The surface covered by the binder is mostly loop, bordered by strands. It is rich in acidic side chains and also offers two histidines, a pair of small alanines, a proline, and, on the strands, an arginine and threonines. It belongs to an anti-sigma factor from Actinomycetes, and the sequence shown may be only one domain of it. Such proteins typically hold sigma factors in check. Every structure and outcome described here was computed, not measured: complexes were predicted, and each variant was judged by how its modelled interface scored.

The target chain: MRRLLLGLLLGALVLTSCSDPAPTEQQTQSSGQSDQQFPDVVEVVAGRAEDGTFTFDVTMSSPYDTPERYADGWRILGPDEEVYAEMTLDHDHAAEQPFTRTQTGVEIPDGVTSVVVEGRDLENGYGGGTQTVDLPTG

The binder was a helical minibinder of 67 residues, which began as: QYEQYMDDINYMIKYARDPEAFRRFMRRILERERREGRLNPELRRLFEEGYERYLREYEEELRRRGQ

Modelled complex:
């Protein structure tokens, strides 16, 4: 009786531990909960230059910045996620949060009325909070 | 363009940990501009003068800490 029950239970348990050690989430990684993995774009002001190109003043929040790992840029996305431009940031902003930088000379096709700005982290790539901004009419 | 590099230089003057950190930052930018055909003597001077200012601030800070 007990040996047969143990056999059946062990059989079922063996299936669970049977090494299909399908990795049950062995360890939930909680270490990222308070750590931001991507910058947040918190404000964008779009302008238009006389040559017809666009200017973007982009404010980002990356309080996690260190000299070794930081928000390292952004991209300007159109409808259907078309990439119109990318920006590179050349250092951390650990001592300046939030921070604002300017991208100029961005060419955007006629007929596009708004874009999305998405930040980039040096290690994790594009992600985080975005901003949709209406383009000034020319 | 140079205005944004000047802002970057001013940040690094205040906040770079040591001279090697400033040199890595400077090299990263100057090498990129050279590869893309935009490096000129004025840009090189901008960063070199920034580094000289950094070194003065850094050495002064070391004296303060050594006290």
């Amino acid at each position: 009786m007990r040996r047969l029950l143990l056999g059946l239970l062990l059989g079922a348990l063996v299936l669970t531990s049977c090494s299909d050690p399908a990795p049950t989430e062995q360890q939930t990684q909680s270490s990222g909960q308070s750590d931001q993995q991507f910058p947040d774009v918190v404000e964008v002001v779009a302008g238009r230059a006389e040559d017809g190109t666009f200017t973007f003043d982009v404010t980002m929040s990356s309080p996690y910045d260190t000299p070794e790992r930081y928000a390292d840029g952004w991209r300007i996305l159109g409808p259907d996620e078309e990439v119109y431009a990318e920006m590179t940031l050349d250092h951390d902003h650990a001592a300046e949060q939030p921070f604002t930088r300017t991208q100029t000379g961005v060419e955007i096709p006629d007929g596009v009325t708004s874009v999305v700005v998405e930040g980039r982290d040096l290690e994790n790539g594009y992600g985080g909070g975005t901003q949709t901004v209406d383009l000034p009419t020319g | 363009q140079y205005e944004q590099y000047m802002d970057d230089i001013n940040y690094m003057i205040k906040y770079a940990r040591d001279p090697e950190a400033f040199r890595r930052f400077m090299r990263r930018i100057l090498e990129r501009e050279r590869r893309e055909g935009r490096l000129n003597p004025e840009l090189r001077r901008l960063f070199e003068e920034g580094y000289e200012r950094y070194l003065r601030e850094y050495e002064e800070e070391l004296r303060r800490r050594g006290q």

In the starting model, the first two helices supplied the contacts. On the first helix, binder residue Y11 lay against target residues H91, D92, H93 and A95, with hydrogen bonds to D92 and to the backbone of A94 and A95. Nearby, D8 paired with R101 and hydrogen-bonded to H91, although it also sat near the like-charged D90. Y15 rested on A95, M12 on H91, and Q4 on T102. From the second helix, F25 covered H91, I29 touched D90, R28 hydrogen-bonded to the backbone of D90, and R32 formed a salt bridge with the same aspartate. This design was the first incumbent, the one against which the next variant was compared.

The first variant carried the mutation Y15N. On the binder's first helix, Y15 had laid its ring against the target's A95. Predicted affinity decreased sharply, and the incumbent stood. The model gave no reliable placement for N15, so its contacts are unknown. A likely reason is that asparagine, small and polar, could not replace the broad aromatic surface that had covered A95.

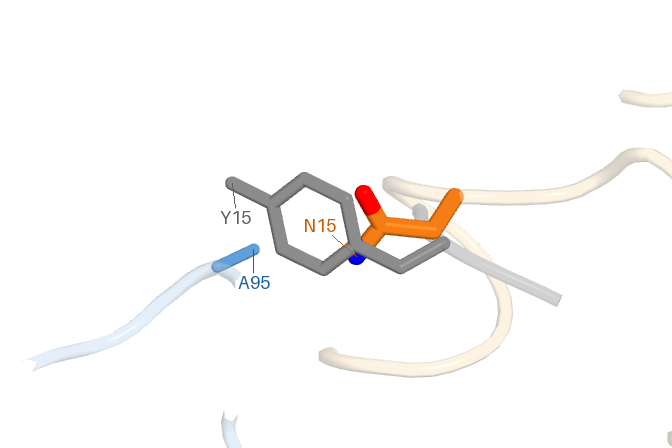
Y15N beside target residue A95, with the old side chain in gray, the new one in orange and the target in blue; the variant is laid onto the earlier design's pose. Here and below, any dashes link polar atoms that lie close in one sampled model; the text follows the consensus of the predictions, so the two can differ.

Next came R28Y, on the second helix. R28 had hydrogen-bonded to the backbone of D90 in the target. The variant showed a large decrease in predicted affinity and was dropped. Again no trustworthy pose emerged, so nothing can be said about what Y28 touched. Perhaps a stiff, bulky ring suited this spot less well than arginine's flexible chain.

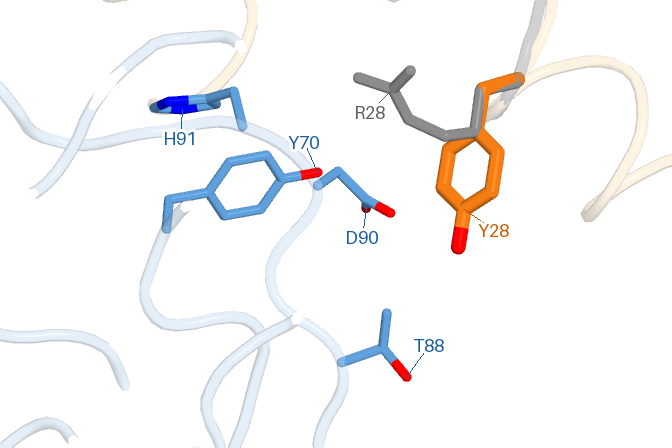
R28Y near target residues Y70, T88, D90 and H91, with the variant laid onto the earlier design's pose.

The mutation A21E fell near the start of the second helix, where A21 had made no steady contact with the target. Predicted affinity increased, and the variant became the incumbent. E21 now lay against the target's P67, and the binder's own R17 came to rest on the same proline. The gain came even though E21 sat near D92, which is also negative. The longer side chain probably helped simply by reaching a surface that alanine was too short to touch.

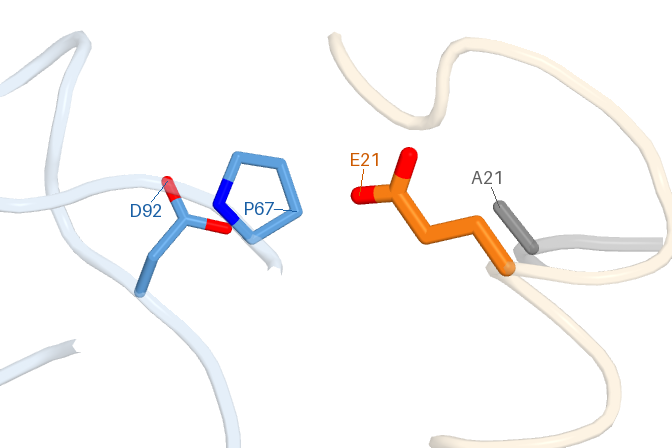
A21E near target residues P67 and D92.

Position 28 changed again in the variant R28W. In the incumbent, R28 still held the backbone of D90 through a hydrogen bond. Predicted affinity fell by a large margin, and E21 remained the only mutation carried forward. W28 had no dependable modelled position. Like tyrosine, tryptophan is large, flat and rigid, which may be what this site did not accommodate.

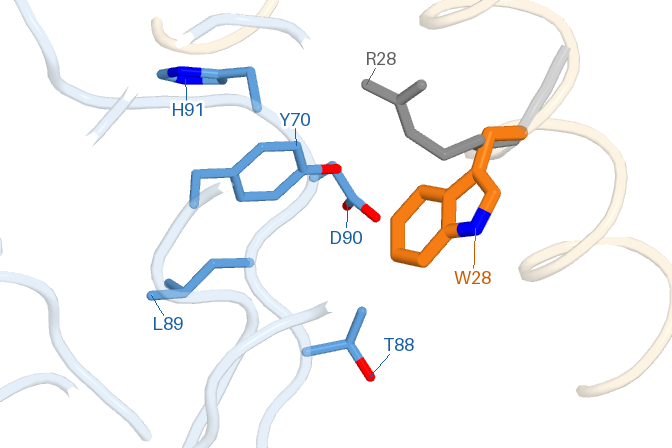
R28W near target residues Y70, T88, L89, D90 and H91, with the variant laid onto the earlier design's pose.

In the variant D8Y, the mutation fell on the first helix. D8 had rested on H91 and hydrogen-bonded to it, and had formed a salt bridge with R101, all while lying close to the like-charged D90. The outcome was a steep drop in predicted affinity, and the incumbent was kept. The placement of Y8 could not be trusted. Tyrosine carries no negative charge, so the loss of the pairing with the target's R101 is a plausible cause.

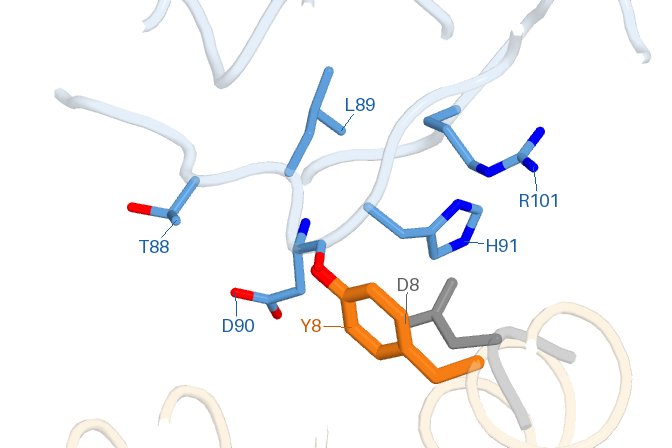
D8Y near target residues T88, L89, D90, H91 and R101, with the variant laid onto the earlier design's pose.

Two mutations on the second helix arrived together: F25V and R34G. F25 had lain against D90 and H91, whereas R34 had made no steady contact with the target. Predicted affinity increased, and both mutations passed into the incumbent. V25 kept its contact with H91 but not the one with D90, and G34 touched nothing steadily. The contacts do not explain the gain, and because the mutations were never separated, neither can be given the credit.

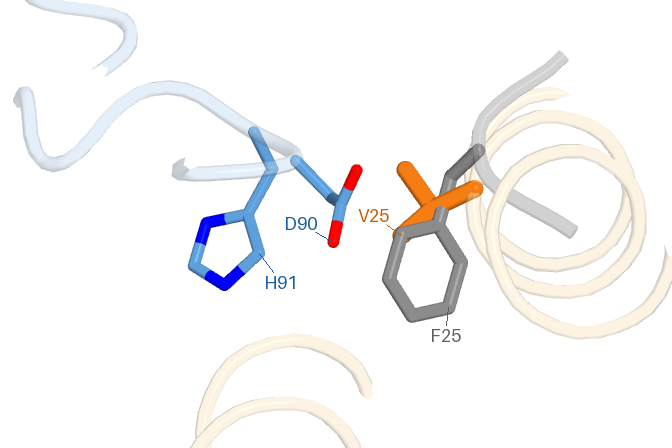
F25V near target residues D90 and H91.

The next variant carried R28S. R28 had both rested on D90 and hydrogen-bonded to its backbone. This time predicted affinity increased, and S28 joined the incumbent. Serine formed a hydrogen bond with D90, now to the residue's side chain. Elsewhere, Q4 settled against T102 and R32 against T88. One reading that fits all the variants at this position is that a small polar side chain could meet the aspartate without the bulk of an aromatic ring.

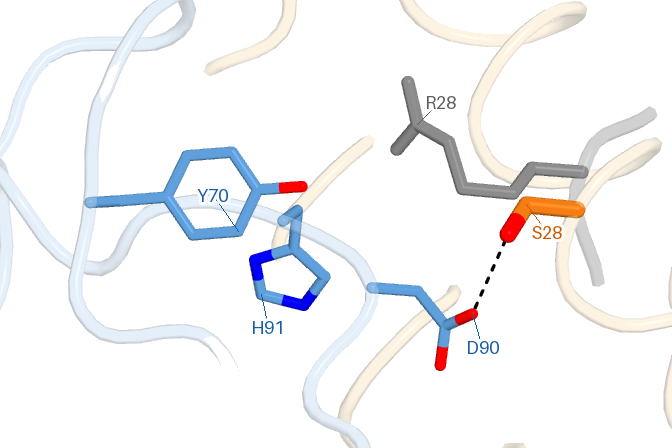
R28S near target residues Y70, D90 and H91.

R17 sits in the loop between the binder's first two helices, and the mutation here was R17Y. The arginine had lain against P67 and formed a salt bridge with E68. Predicted affinity decreased markedly, so R17 was retained. In the model the whole binder shifted on the target. Y17 hydrogen-bonded to D92, through both its side chain and its backbone, while Q4 gave up its contacts with R101 and T102 for new ones with M87 and T88, and V25 moved against D90. Tyrosine has no positive charge with which to pair with E68, and that loss may have contributed.

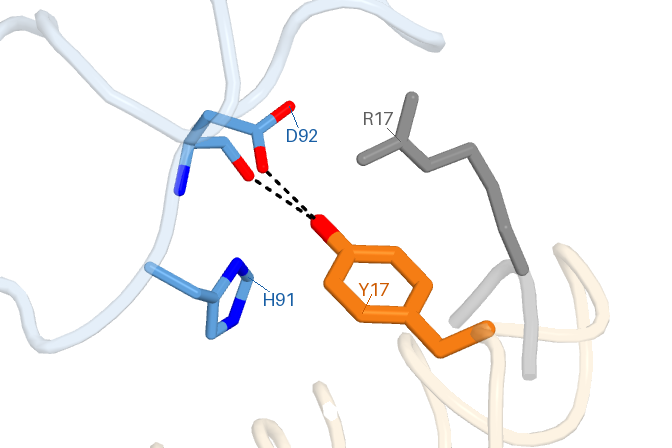
R17Y near target residues H91 and D92, with the old binder laid onto the new pose.

The variant Q4P altered the first helix near its beginning. Q4 had been well connected: its backbone and its side chain each hydrogen-bonded to R101, and the side chain also bonded to the backbone of T102 and rested on that threonine. Predicted affinity decreased, though less severely than for R17Y, and the incumbent was unchanged. P4 made no steady contact with the target, and Y15 lost a hydrogen bond to E96. Proline lacks glutamine's polar side chain, which probably accounts for part of the decline.

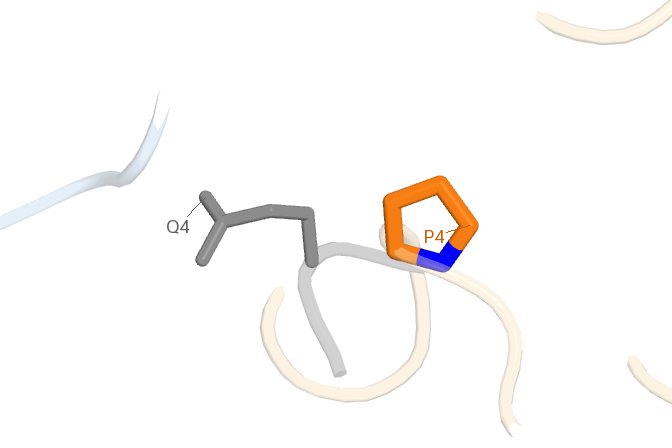
Q4P with the old binder laid onto the new pose; no target residue lies close enough to be drawn.

Y11F removed a single hydroxyl group from the middle of the first helix. Y11 had spread across H91, D92, H93, A95 and E96, with hydrogen bonds to D92 and to the backbone of A94 and A95. The loss in predicted affinity was large, and Y11 stayed. F11 still lay against H91, H93 and E96, but the hydrogen bonds were gone, as was Q4's backbone bond to R101. Since phenylalanine keeps the ring and lacks only the hydroxyl, the missing polar contacts are the likeliest explanation.

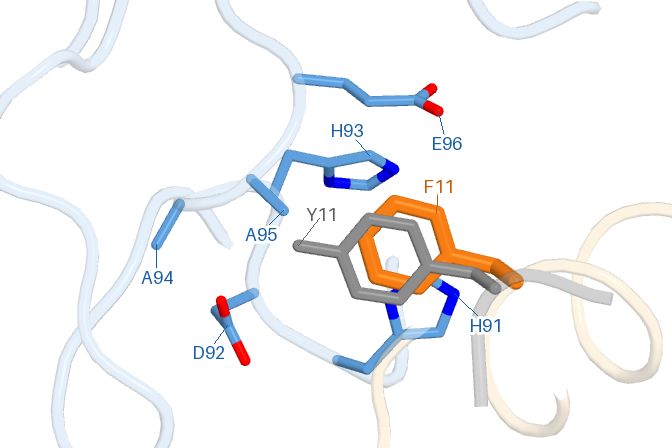
Y11F near target residues H91, D92, H93, A94, A95 and E96.

At position 15 the mutation was now Y15R. Y15 had come to rest on both A95 and E96, and it hydrogen-bonded to E96. Predicted affinity again dropped steeply, and the variant was set aside. R15 kept only the contact with A95. Farther along, Q4 lost its hydrogen bonds to R101, and Y11 no longer touched E96. An arginine might have been expected to attract the acidic E96, but no such contact appeared in the model; the loss of the aromatic ring fits the result better.

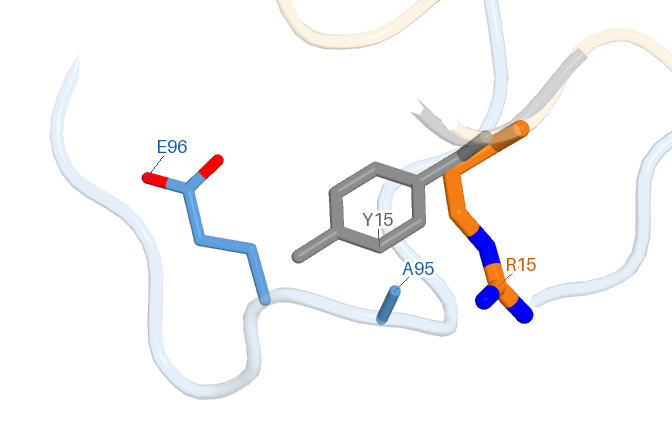
Y15R near target residues A95 and E96.

Another paired variant combined Y15L with E21F. Y15 had covered A95 and E96 and hydrogen-bonded to the latter, while E21 had rested on P67 with D92 close by. Predicted affinity decreased greatly, and neither mutation was adopted. With no reliable pose for either new side chain, the share of each in the loss cannot be determined. Leucine does lack both the ring and the polar group of tyrosine, which is in keeping with the other variants at position 15.

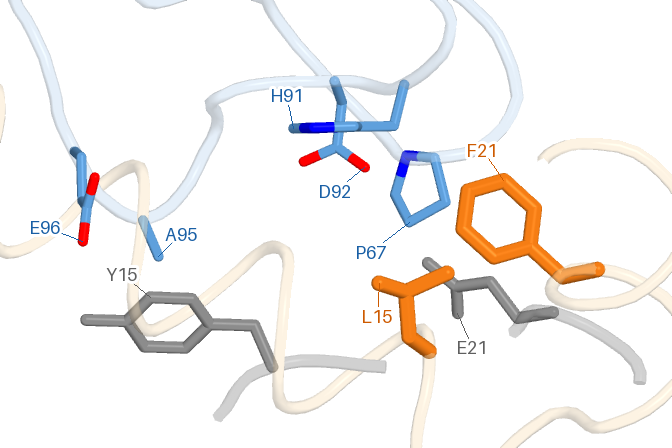
Y15L and E21F near target residues P67, H91, D92, A95 and E96, with the variant laid onto the earlier design's pose.

V25M returned to the second helix, where V25 had lain against H91. Predicted affinity was sharply reduced, and valine was kept. The model did not place M25 dependably, so the contacts give no direct explanation. Methionine's longer, more flexible chain may have fitted poorly, but size alone is an uncertain account, because a bulky phenylalanine had occupied this position in earlier incumbents.

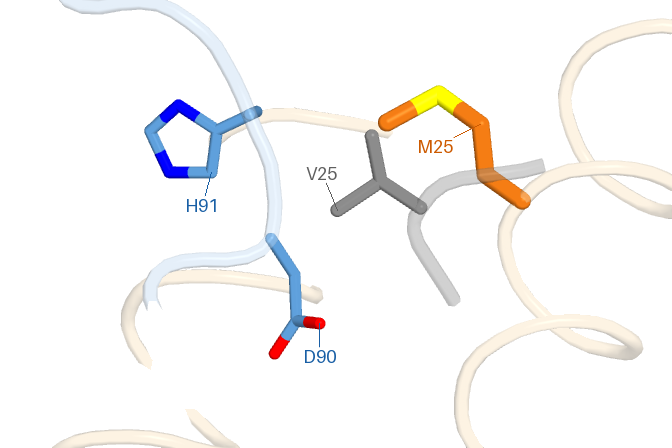
V25M near target residues D90 and H91.

One turn farther along the same helix, the mutation was I29T. I29 had rested against D90. Predicted affinity decreased, plainly but not drastically, and the incumbent held its place. T29 formed a hydrogen bond with D90, yet Q4 lost its bonds to R101 and Y11 its contact with E96. Threonine is smaller and less greasy than isoleucine, and the new polar contact apparently did not make up for that.

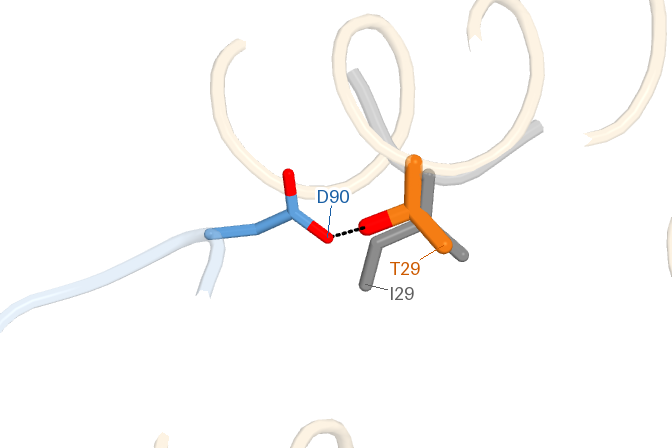
I29T near target residue D90.

Y11T replaced the same central tyrosine that had lain over H91, D92, H93, A95 and E96 and hydrogen-bonded to D92 and the backbone of A94 and A95. There was a large decrease in predicted affinity, and the tyrosine remained. T11 had no trustworthy placement. Threonine keeps a hydroxyl but has no ring and is much shorter, so it probably could not cover the same surface.

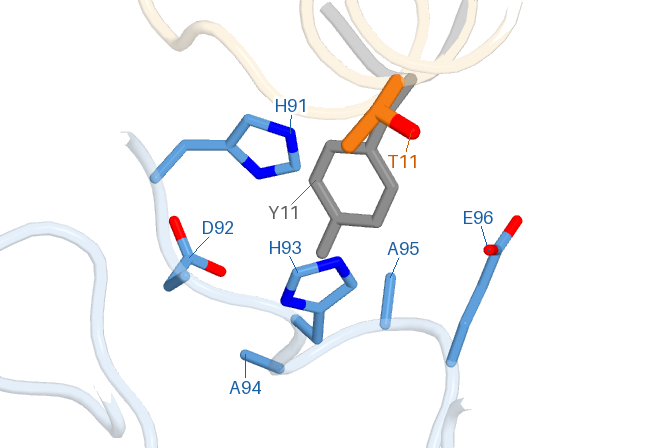
Y11T near target residues H91, D92, H93, A94, A95 and E96, with the variant laid onto the earlier design's pose.

The variant D8E exchanged one acid for another. D8 had rested on H91, hydrogen-bonded to it and paired with R101, with D90 nearby. Predicted affinity decreased, and aspartate was retained. E8 preserved the contacts with H91 and R101, but Q4 moved, giving up its hydrogen bonds to R101 and T102 for contacts with M87 and T104. Glutamate's extra length may have disturbed the neighboring fit, although the contacts do not prove it.

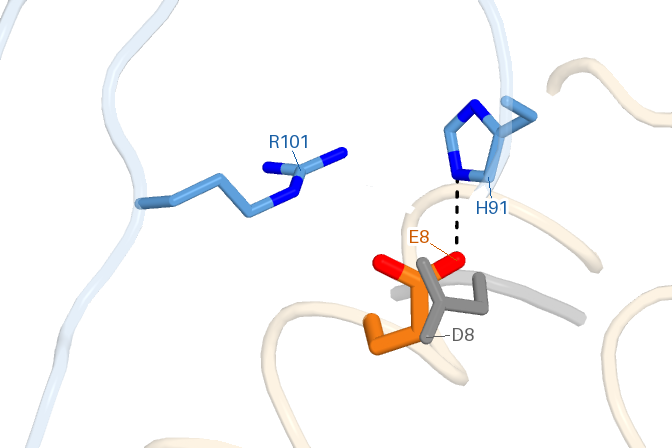
D8E near target residues H91 and R101.

The overall best was therefore the incumbent carrying A21E, F25V, R34G and R28S. Its predicted affinity was far higher than that of the starting design, and its interface was modelled with confidence: QYEQYMDDINYMIKYARDPEEFRRVMRSILEREGREGRLNPELRRLFEEGYERYLREYEEELRRRGQ

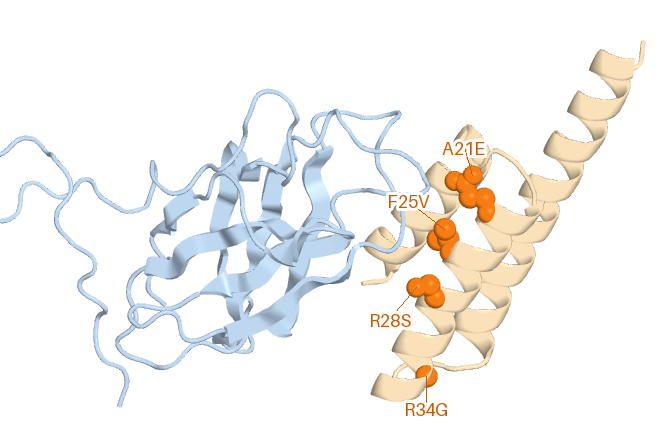
The whole final complex, with the target in pale blue, the binder in pale orange and the side chains that differ from the start as orange spheres.

What this target wanted, as far as the predictions show, was a first helix that kept its polar and aromatic side chains. At position 11 they favored tyrosine, whose ring and hydroxyl both seemed to matter over the stretch from H91 to E96. Tyrosine was also favored at position 15, against A95 and E96; asparagine and arginine each did worse there. Position 8 called for a negative charge facing R101, and the shorter aspartate was preferred to glutamate. Glutamine at position 4 served R101 and T102, and proline was best avoided.

In the loop, a positive charge at position 17 suited E68. On the second helix, position 21 favored a side chain long enough to reach P67, and glutamate did so despite its nearness to D92. Position 28 favored a small polar residue facing D90 and disfavored large aromatics. Greasy isoleucine was preferred at position 29. Valine outdid methionine at position 25, but its advantage over phenylalanine remains uncertain because R34G came with it. R32, which paired with D90, and M12, which lay on H91, were never varied, so their importance is only suggested by their contacts.